Fitting a nanobody to a plasmid killer protein

A surface that mixes oily and charged groups poses an awkward problem: a binder must cover the former without stranding the latter away from water or a partner. The site considered here, on a bacterial plasmid maintenance system killer protein, offered such a mixture across its helices and loops.

The target sequence was: MIINFADKVTEDIFNGLDSKAARSVPQTIWRTAVRKLDMINAAAEIRDLRVPPANRLEKLKGNLSDFYSIRINDQYRIIFRWNNHNAEDVLITDYH

The starting nanobody was: QVQLQESGGGLVQPGGSLRLSCAASGFIFELASMSWVRQAPEKGLEWVSTIRKFDGSTYYKDSVKGRFTVSRDNAKNTLYLQMNSLKPEDAAQYYCARPPALSSNPNSLDIDLRGQGTQVTVSS

A model of the two together, with the target as the first chain:
């Protein structure tokens, strides 16, 4: 389950709020972003997110070594911490 | 301003039909799952039906399954409930509802937005 978001932008997009904050992410990806966030919220174990393979589930390295990542598209991903069946600090971000 | 506005209630004889509508505004309708809930006199709130965002999967309380059909028109931001073969036990105030985005259970009474409701009365 998702227990918190790392920013207002991600939270507003997931709640379907067309706010100024939410618009900092292109609306063209919102449908996919919400679908992926639903997958994170429904996952019982981190390995559940290996399906579909397009998620490209990976554990990040370096400064983000506590985070997992699933892909939205070539430019955007969702990153999050995973602890005991819960996703924490969930964030829509670009690859840079 | 976030709003849900129900319509289409009324008085009908047992075995009759009604179609409820719910107009949504102020949020991105196609990104939300939507539910119908109802409240009869002297009873608590009761879940009736849910239609999921994206794939449009539908879920029904057992006692209405086969008689009620939930649907949505994302282009018109409208939720519908077609009610056929109405029984006296279906008489209630019917509410259009939006479950929280974090809710994963389609038959939950966990609601973050609800309309004022529309009355359905079934009597001979």
């Amino acid at each position: 389950m998702i227990i918190n978001f790392a920013d207002k932008v991600t939270e507003d997009i997931f709640n379907g709020l067309d706010s100024k904050a939410a618009r900092s992410v292109p609306q063209t990806i919102w449908r996919t972003a919400v679908r992926k966030l639903d997958m994170i919220n429904a996952a019982a174990e981190i390995r559940d997110l290996r399906v579909p393979p397009a998620n490209r589930l990976e554990k990040l390295k370096g400064n983000l070594s506590d985070f997992y990542s699933i892909r939205i598209n070539d430019q955007y991903r969702i990153i999050f911490r995973w602890n005991n069946h819960n996703a924490e600090d969930v964030l829509i971000t670009d690859y840079h | 301003q976030v709003q849900l506005q129900e319509s289409g209630g009324g008085l009908v004889q047992p075995g009759g039909s009604l179609r409820l509508s719910c107009a949504a505004s102020g949020f991105i309708f196609e990104l939300a799952s939507m539910s119908w809930v109802r409240q009869a006199p002297e009873k608590g709130l009761e879940w009736v039906s849910t239609i999921r965002k994206f794939d449009g999967s539908t879920y029904y309380k057992d006692s209405v399954k086969g008689r009620f059909t939930v649907s949505r028109d994302n282009a018109k931001n409208t939720l519908y409930l077609q009610m056929n073969s109405l029984k006296p036990e279906d008489a209630a105030q019917y509410y259009c509802a939006r479950p929280p985005a974090l809710s994963s259970n389609p038959n939950s009474l966990d609601i973050d937005l609800r309309g004022q409701g529309t009355q359905v009365t079934v009597s001979s």

Each variant made one replacement in the parent, meaning the best design up to that point. All structures were generated by a model, and effects on binding were computed from them rather than measured. Residues are numbered sequentially along each chain, not by an antibody scheme, and the nanobody's binding loops are called CDR1, CDR2 and CDR3.

The first variant changed isoleucine 28 to threonine in CDR1 and was predicted to impair binding. Threonine is smaller and more polar, but neither the starting nanobody nor the variant could be placed reliably on the target, so no particular contact could be blamed.

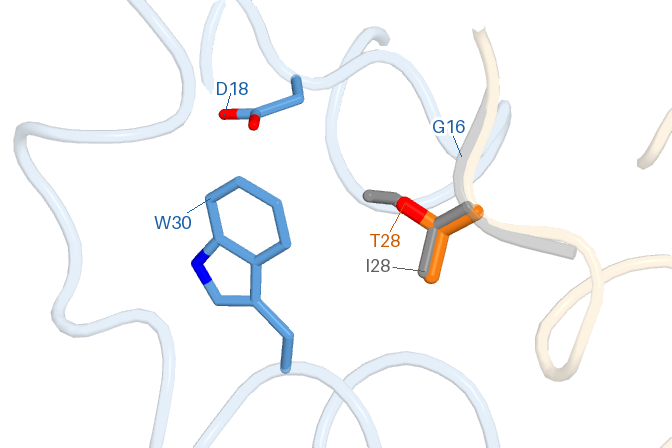
Nanobody isoleucine 28 (gray) to threonine (orange), with target Gly16, Asp18 and Trp30 (blue). Only one of the repeated predictions is pictured each time, with dashes for its possible hydrogen bonds; the text follows the consensus of the predictions, so the two can differ.

In CDR3, leucine 102 to valine was predicted to diminish binding. The side chain stayed hydrophobic but lost reach, and the binding position remained uncertain.

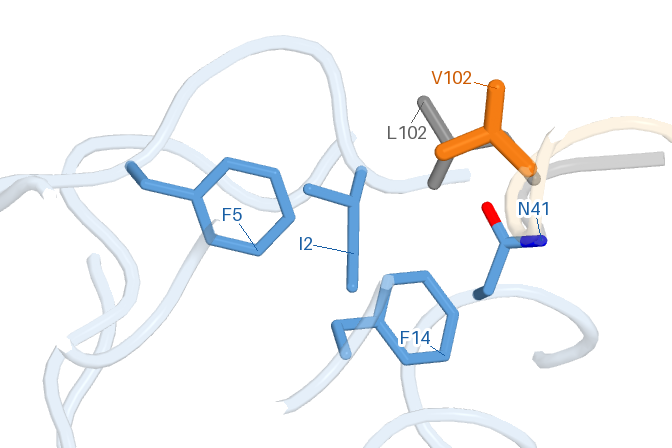
Leucine 102 to valine, with target Ile2, Phe5, Phe14 and Asn41.

Changing the same leucine 102 to tyrosine was predicted to impair binding as well. With a smaller and a larger residue both faring worse, leucine's shape may have mattered, although there was no dependable interface to inspect.

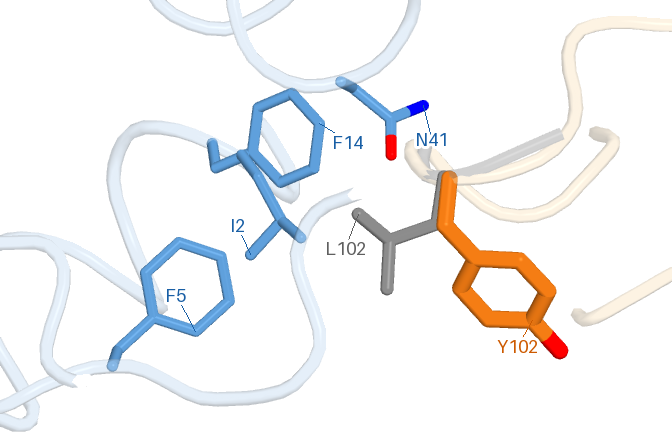
Leucine 102 to tyrosine, with target Ile2, Phe5, Phe14 and Asn41.

In CDR2, phenylalanine 54 to tyrosine was predicted to diminish binding. The only addition was a hydroxyl group, and the model was too uncertain to show what it met.

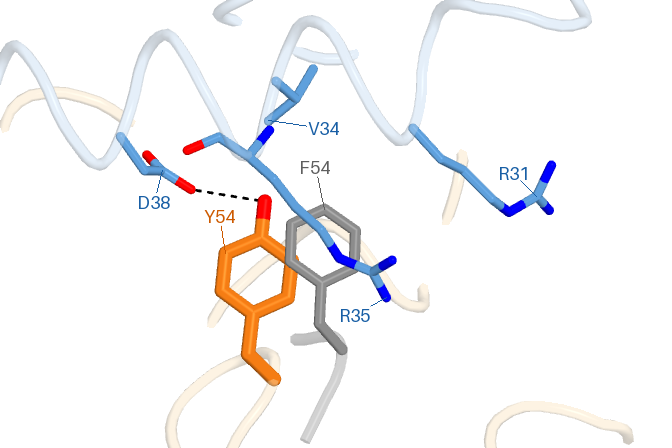
Phenylalanine 54 to tyrosine, with target Arg31, Val34, Arg35 and Asp38.

Next door, lysine 53 to valine was predicted to impair binding. A long, positively charged side chain became short and neutral, again with no settled placement on the target.

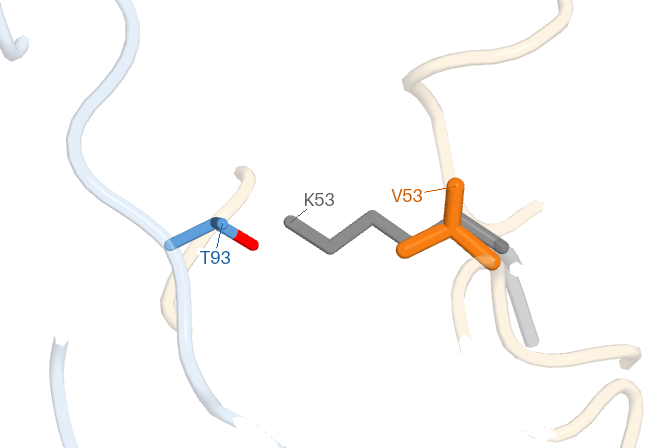
Lysine 53 to valine, with the old binder laid onto the new pose and target Thr93 drawn.

Phenylalanine 54 to tryptophan was predicted to diminish binding. The larger ring system left the complex as ill defined as before, and the starting nanobody remained the parent.

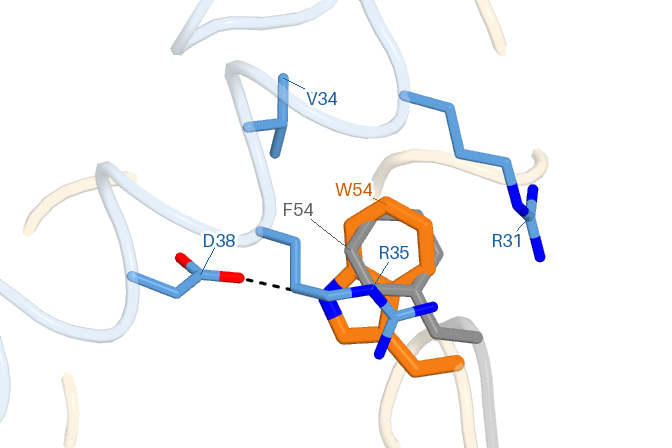
Phenylalanine 54 to tryptophan, with target Arg31, Val34, Arg35 and Asp38.

Asparagine 107 to arginine, in CDR3, was predicted to improve binding, and this variant became the parent. The nanobody now took up a well-defined position, yet Arg107 itself made no consistent contact with the target. The contacts therefore did not explain the gain, though an indirect effect on loop shape or overall charge was possible.

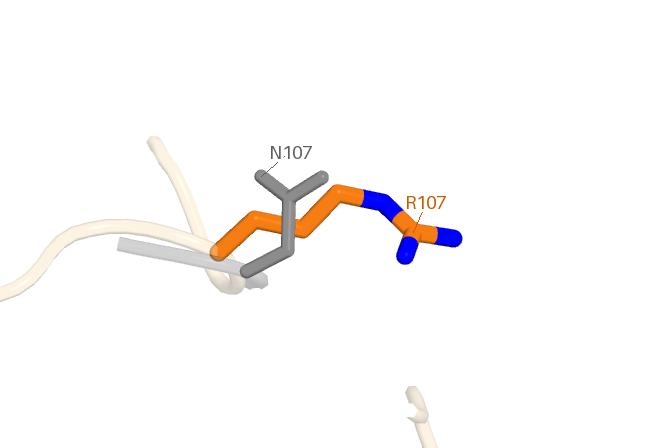
Asparagine 107 to arginine, with no target residue close enough to be drawn.

On this parent, isoleucine 28 to valine was predicted to leave binding essentially unchanged. Both residues rested against target Gly16 and formed a backbone-to-backbone hydrogen bond with it, while only isoleucine reached target Asp18. A main-chain bond can survive a modest trim of the side chain, which probably explained the tolerance. Isoleucine was retained.

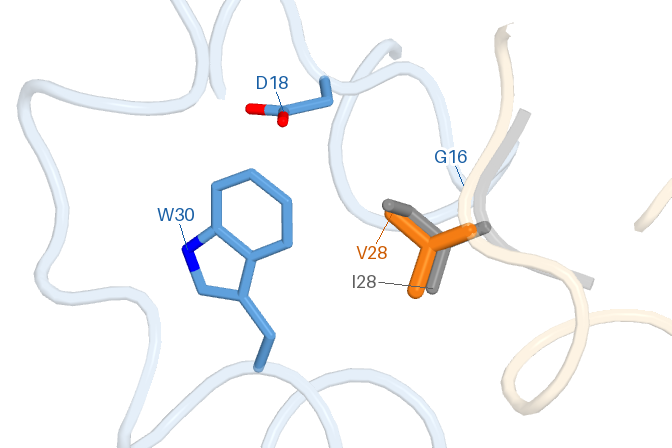
Isoleucine 28 to valine, with target Gly16, Asp18 and Trp30.

Phenylalanine 54 to valine was predicted to impair binding severely. In the parent, the ring lay against Arg31, Val34 and Arg35 on a target helix, whereas the variant had no reliable placement. Arginine has a hydrocarbon stem beneath its charged tip, so arginines around a valine can make a good bed for a flat ring. The replacement was probably too small to span it.

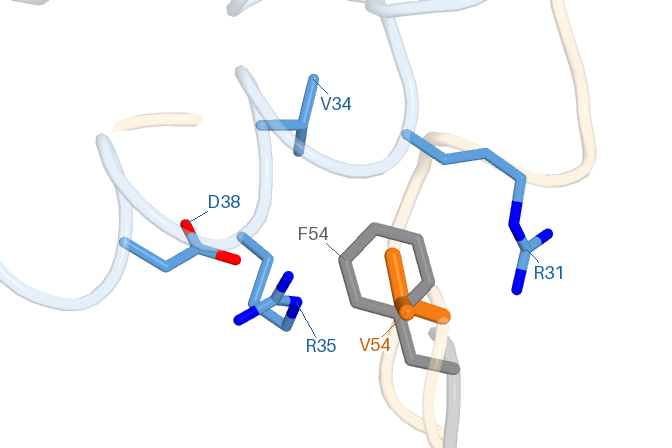
Phenylalanine 54 to valine, with target Arg31, Val34, Arg35 and Asp38.

Phenylalanine 54 to aspartate was predicted to diminish binding sharply, and the defined pose was lost. A negative charge might seem a natural partner for target Arg31 and Arg35, but it could not supply the ring's broad nonpolar face. Together with the tyrosine, tryptophan and valine results, this suggested a preference for a plain ring of phenylalanine's size.

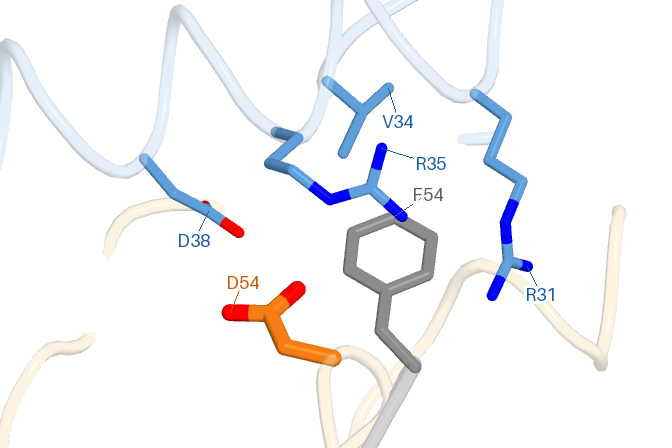
Phenylalanine 54 to aspartate, with the variant laid onto the earlier design's pose beside target Arg31, Val34, Arg35 and Asp38.

Lysine 53 to methionine was predicted to impair binding greatly. The parent's lysine leaned on target Val34 and formed a salt bridge with target Asp38, while the variant could not be positioned with confidence. Methionine keeps much of lysine's length but, like the earlier valine, has no charge, which pointed to the salt bridge as the important feature.

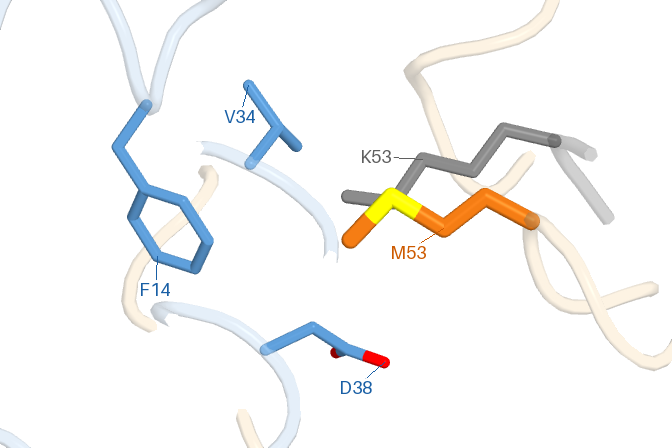
Lysine 53 to methionine, with target Phe14, Val34 and Asp38.

Serine 104 to threonine, in CDR3, was predicted to boost binding and was carried forward alongside Arg107. Serine had made no lasting contact, and threonine only grazed target Asn41. Meanwhile, nanobody Leu102 lost its contact with target Phe5. These shifts did not readily account for the gain, although a branched threonine might have steadied the loop.

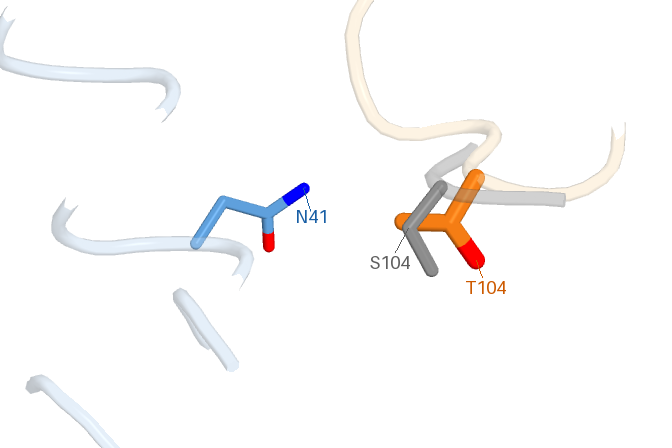
Serine 104 to threonine, with target Asn41.

Alanine 101 to tyrosine, also in CDR3, was predicted to diminish binding greatly. The small alanine had nestled against target Phe14 and Asn15, and with tyrosine the nanobody no longer settled into a clear position. There was probably too little room for a ring.

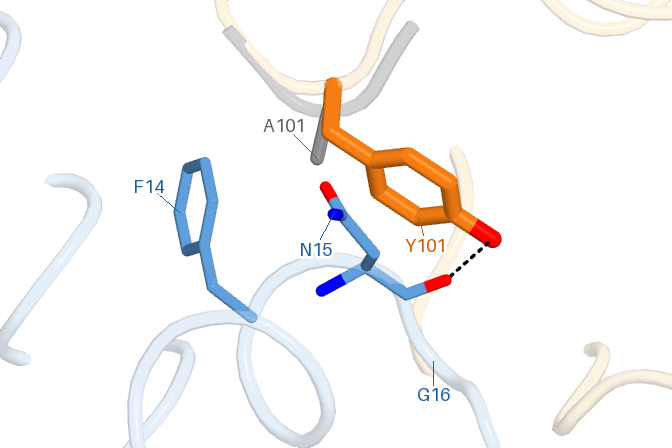
Alanine 101 to tyrosine, with target Phe14, Asn15 and Gly16.

Leucine 31 to phenylalanine, in CDR1, was predicted to improve binding greatly. Leucine had touched target Trp30 and Arg31. Phenylalanine kept those contacts and extended to target Gly16 and Val34, while nanobody Ile28 gained packing against Gly16. The broader ring appeared to fill the space between the target's loop and helix more completely. Phe31 joined Thr104 and Arg107 in the new parent.

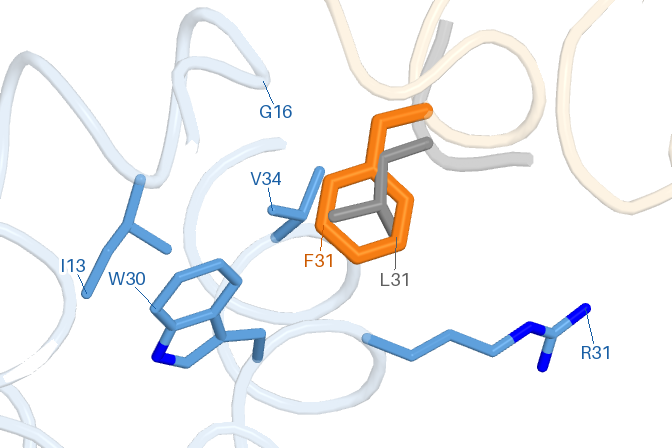
Leucine 31 to phenylalanine, with target Ile13, Gly16, Trp30, Arg31 and Val34.

Leucine 102 to phenylalanine was predicted to impair binding. Both residues contacted target Phe14 and hydrogen bonded through their backbone to target Asn41, but the ring traded target Ile2 for Met1. Elsewhere, nanobody Ile28 picked up target Asp18, and nanobody Thr104 picked up target Ala42. Extra contacts thus did not guarantee a better prediction. As with valine and tyrosine, the likeliest reading was that leucine fitted better, and it stayed.

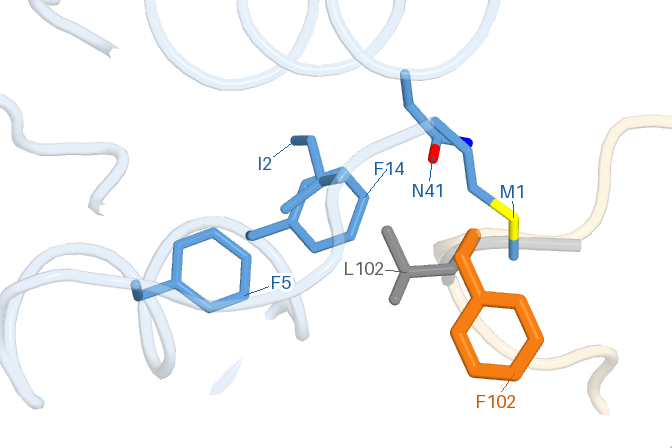
Leucine 102 to phenylalanine, with target Met1, Ile2, Phe5, Phe14 and Asn41.

Alanine 101 to glutamate was predicted to diminish binding steeply. Both residues sat against target Phe14, so the contacts alone did not explain the drop. Glutamate and tyrosine are both larger than alanine and carry polar groups, and this spot beside a hydrophobic ring may have tolerated neither feature.

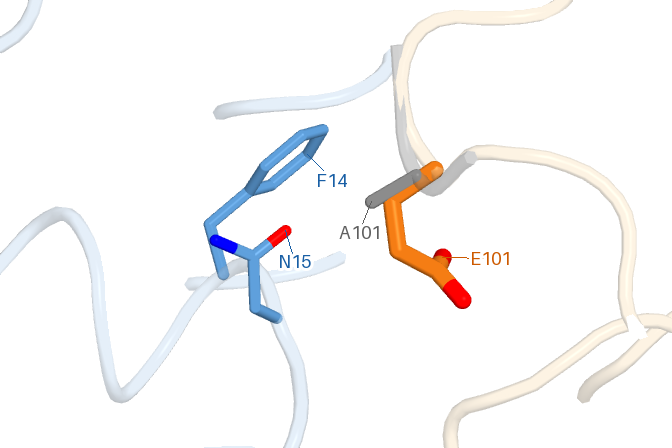
Alanine 101 to glutamate, with target Phe14 and Asn15.

The best design overall combined leucine 31 to phenylalanine, serine 104 to threonine and asparagine 107 to arginine. It was predicted to bind far better than the starting nanobody, through a confidently modelled interface.

Its sequence was: QVQLQESGGGLVQPGGSLRLSCAASGFIFEFASMSWVRQAPEKGLEWVSTIRKFDGSTYYKDSVKGRFTVSRDNAKNTLYLQMNSLKPEDAAQYYCARPPALSTNPRSLDIDLRGQGTQVTVSS

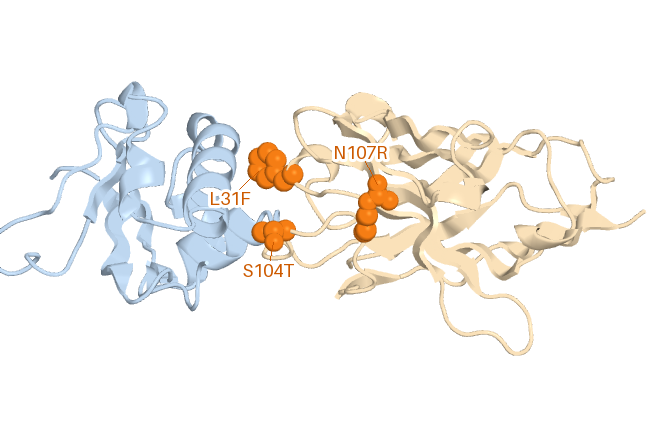
The whole final complex, with the target in pale blue, the nanobody in pale orange and side chains that differ from the start as orange spheres.

For this target, the predictions favored phenylalanine rings against the helix running through Trp30, Arg31, Val34 and Arg35. Nanobody Phe31 spanned from that helix to target Gly16, and nanobody Phe54 lay among the arginines and valine. Beside them, the preferred residue at binder position 53 was a positively charged lysine paired with target Asp38. In CDR3, the models favored a small alanine at 101 against target Phe14, and a leucine at 102 against target Ile2 and Phe14, with its backbone bonded to Asn41. Binder position 28 held target Gly16 through its backbone and accepted isoleucine or valine. Thr104 and Arg107 were favored too, despite little or no direct contact.

The predictions argued against removing the charge at 53, putting bulk or charge at 101, using polar threonine at 28, or resizing the side chains at 54 and 102. Aromatic rings were no general remedy: the same leucine to phenylalanine replacement was strongly favored at 31 and disfavored at 102.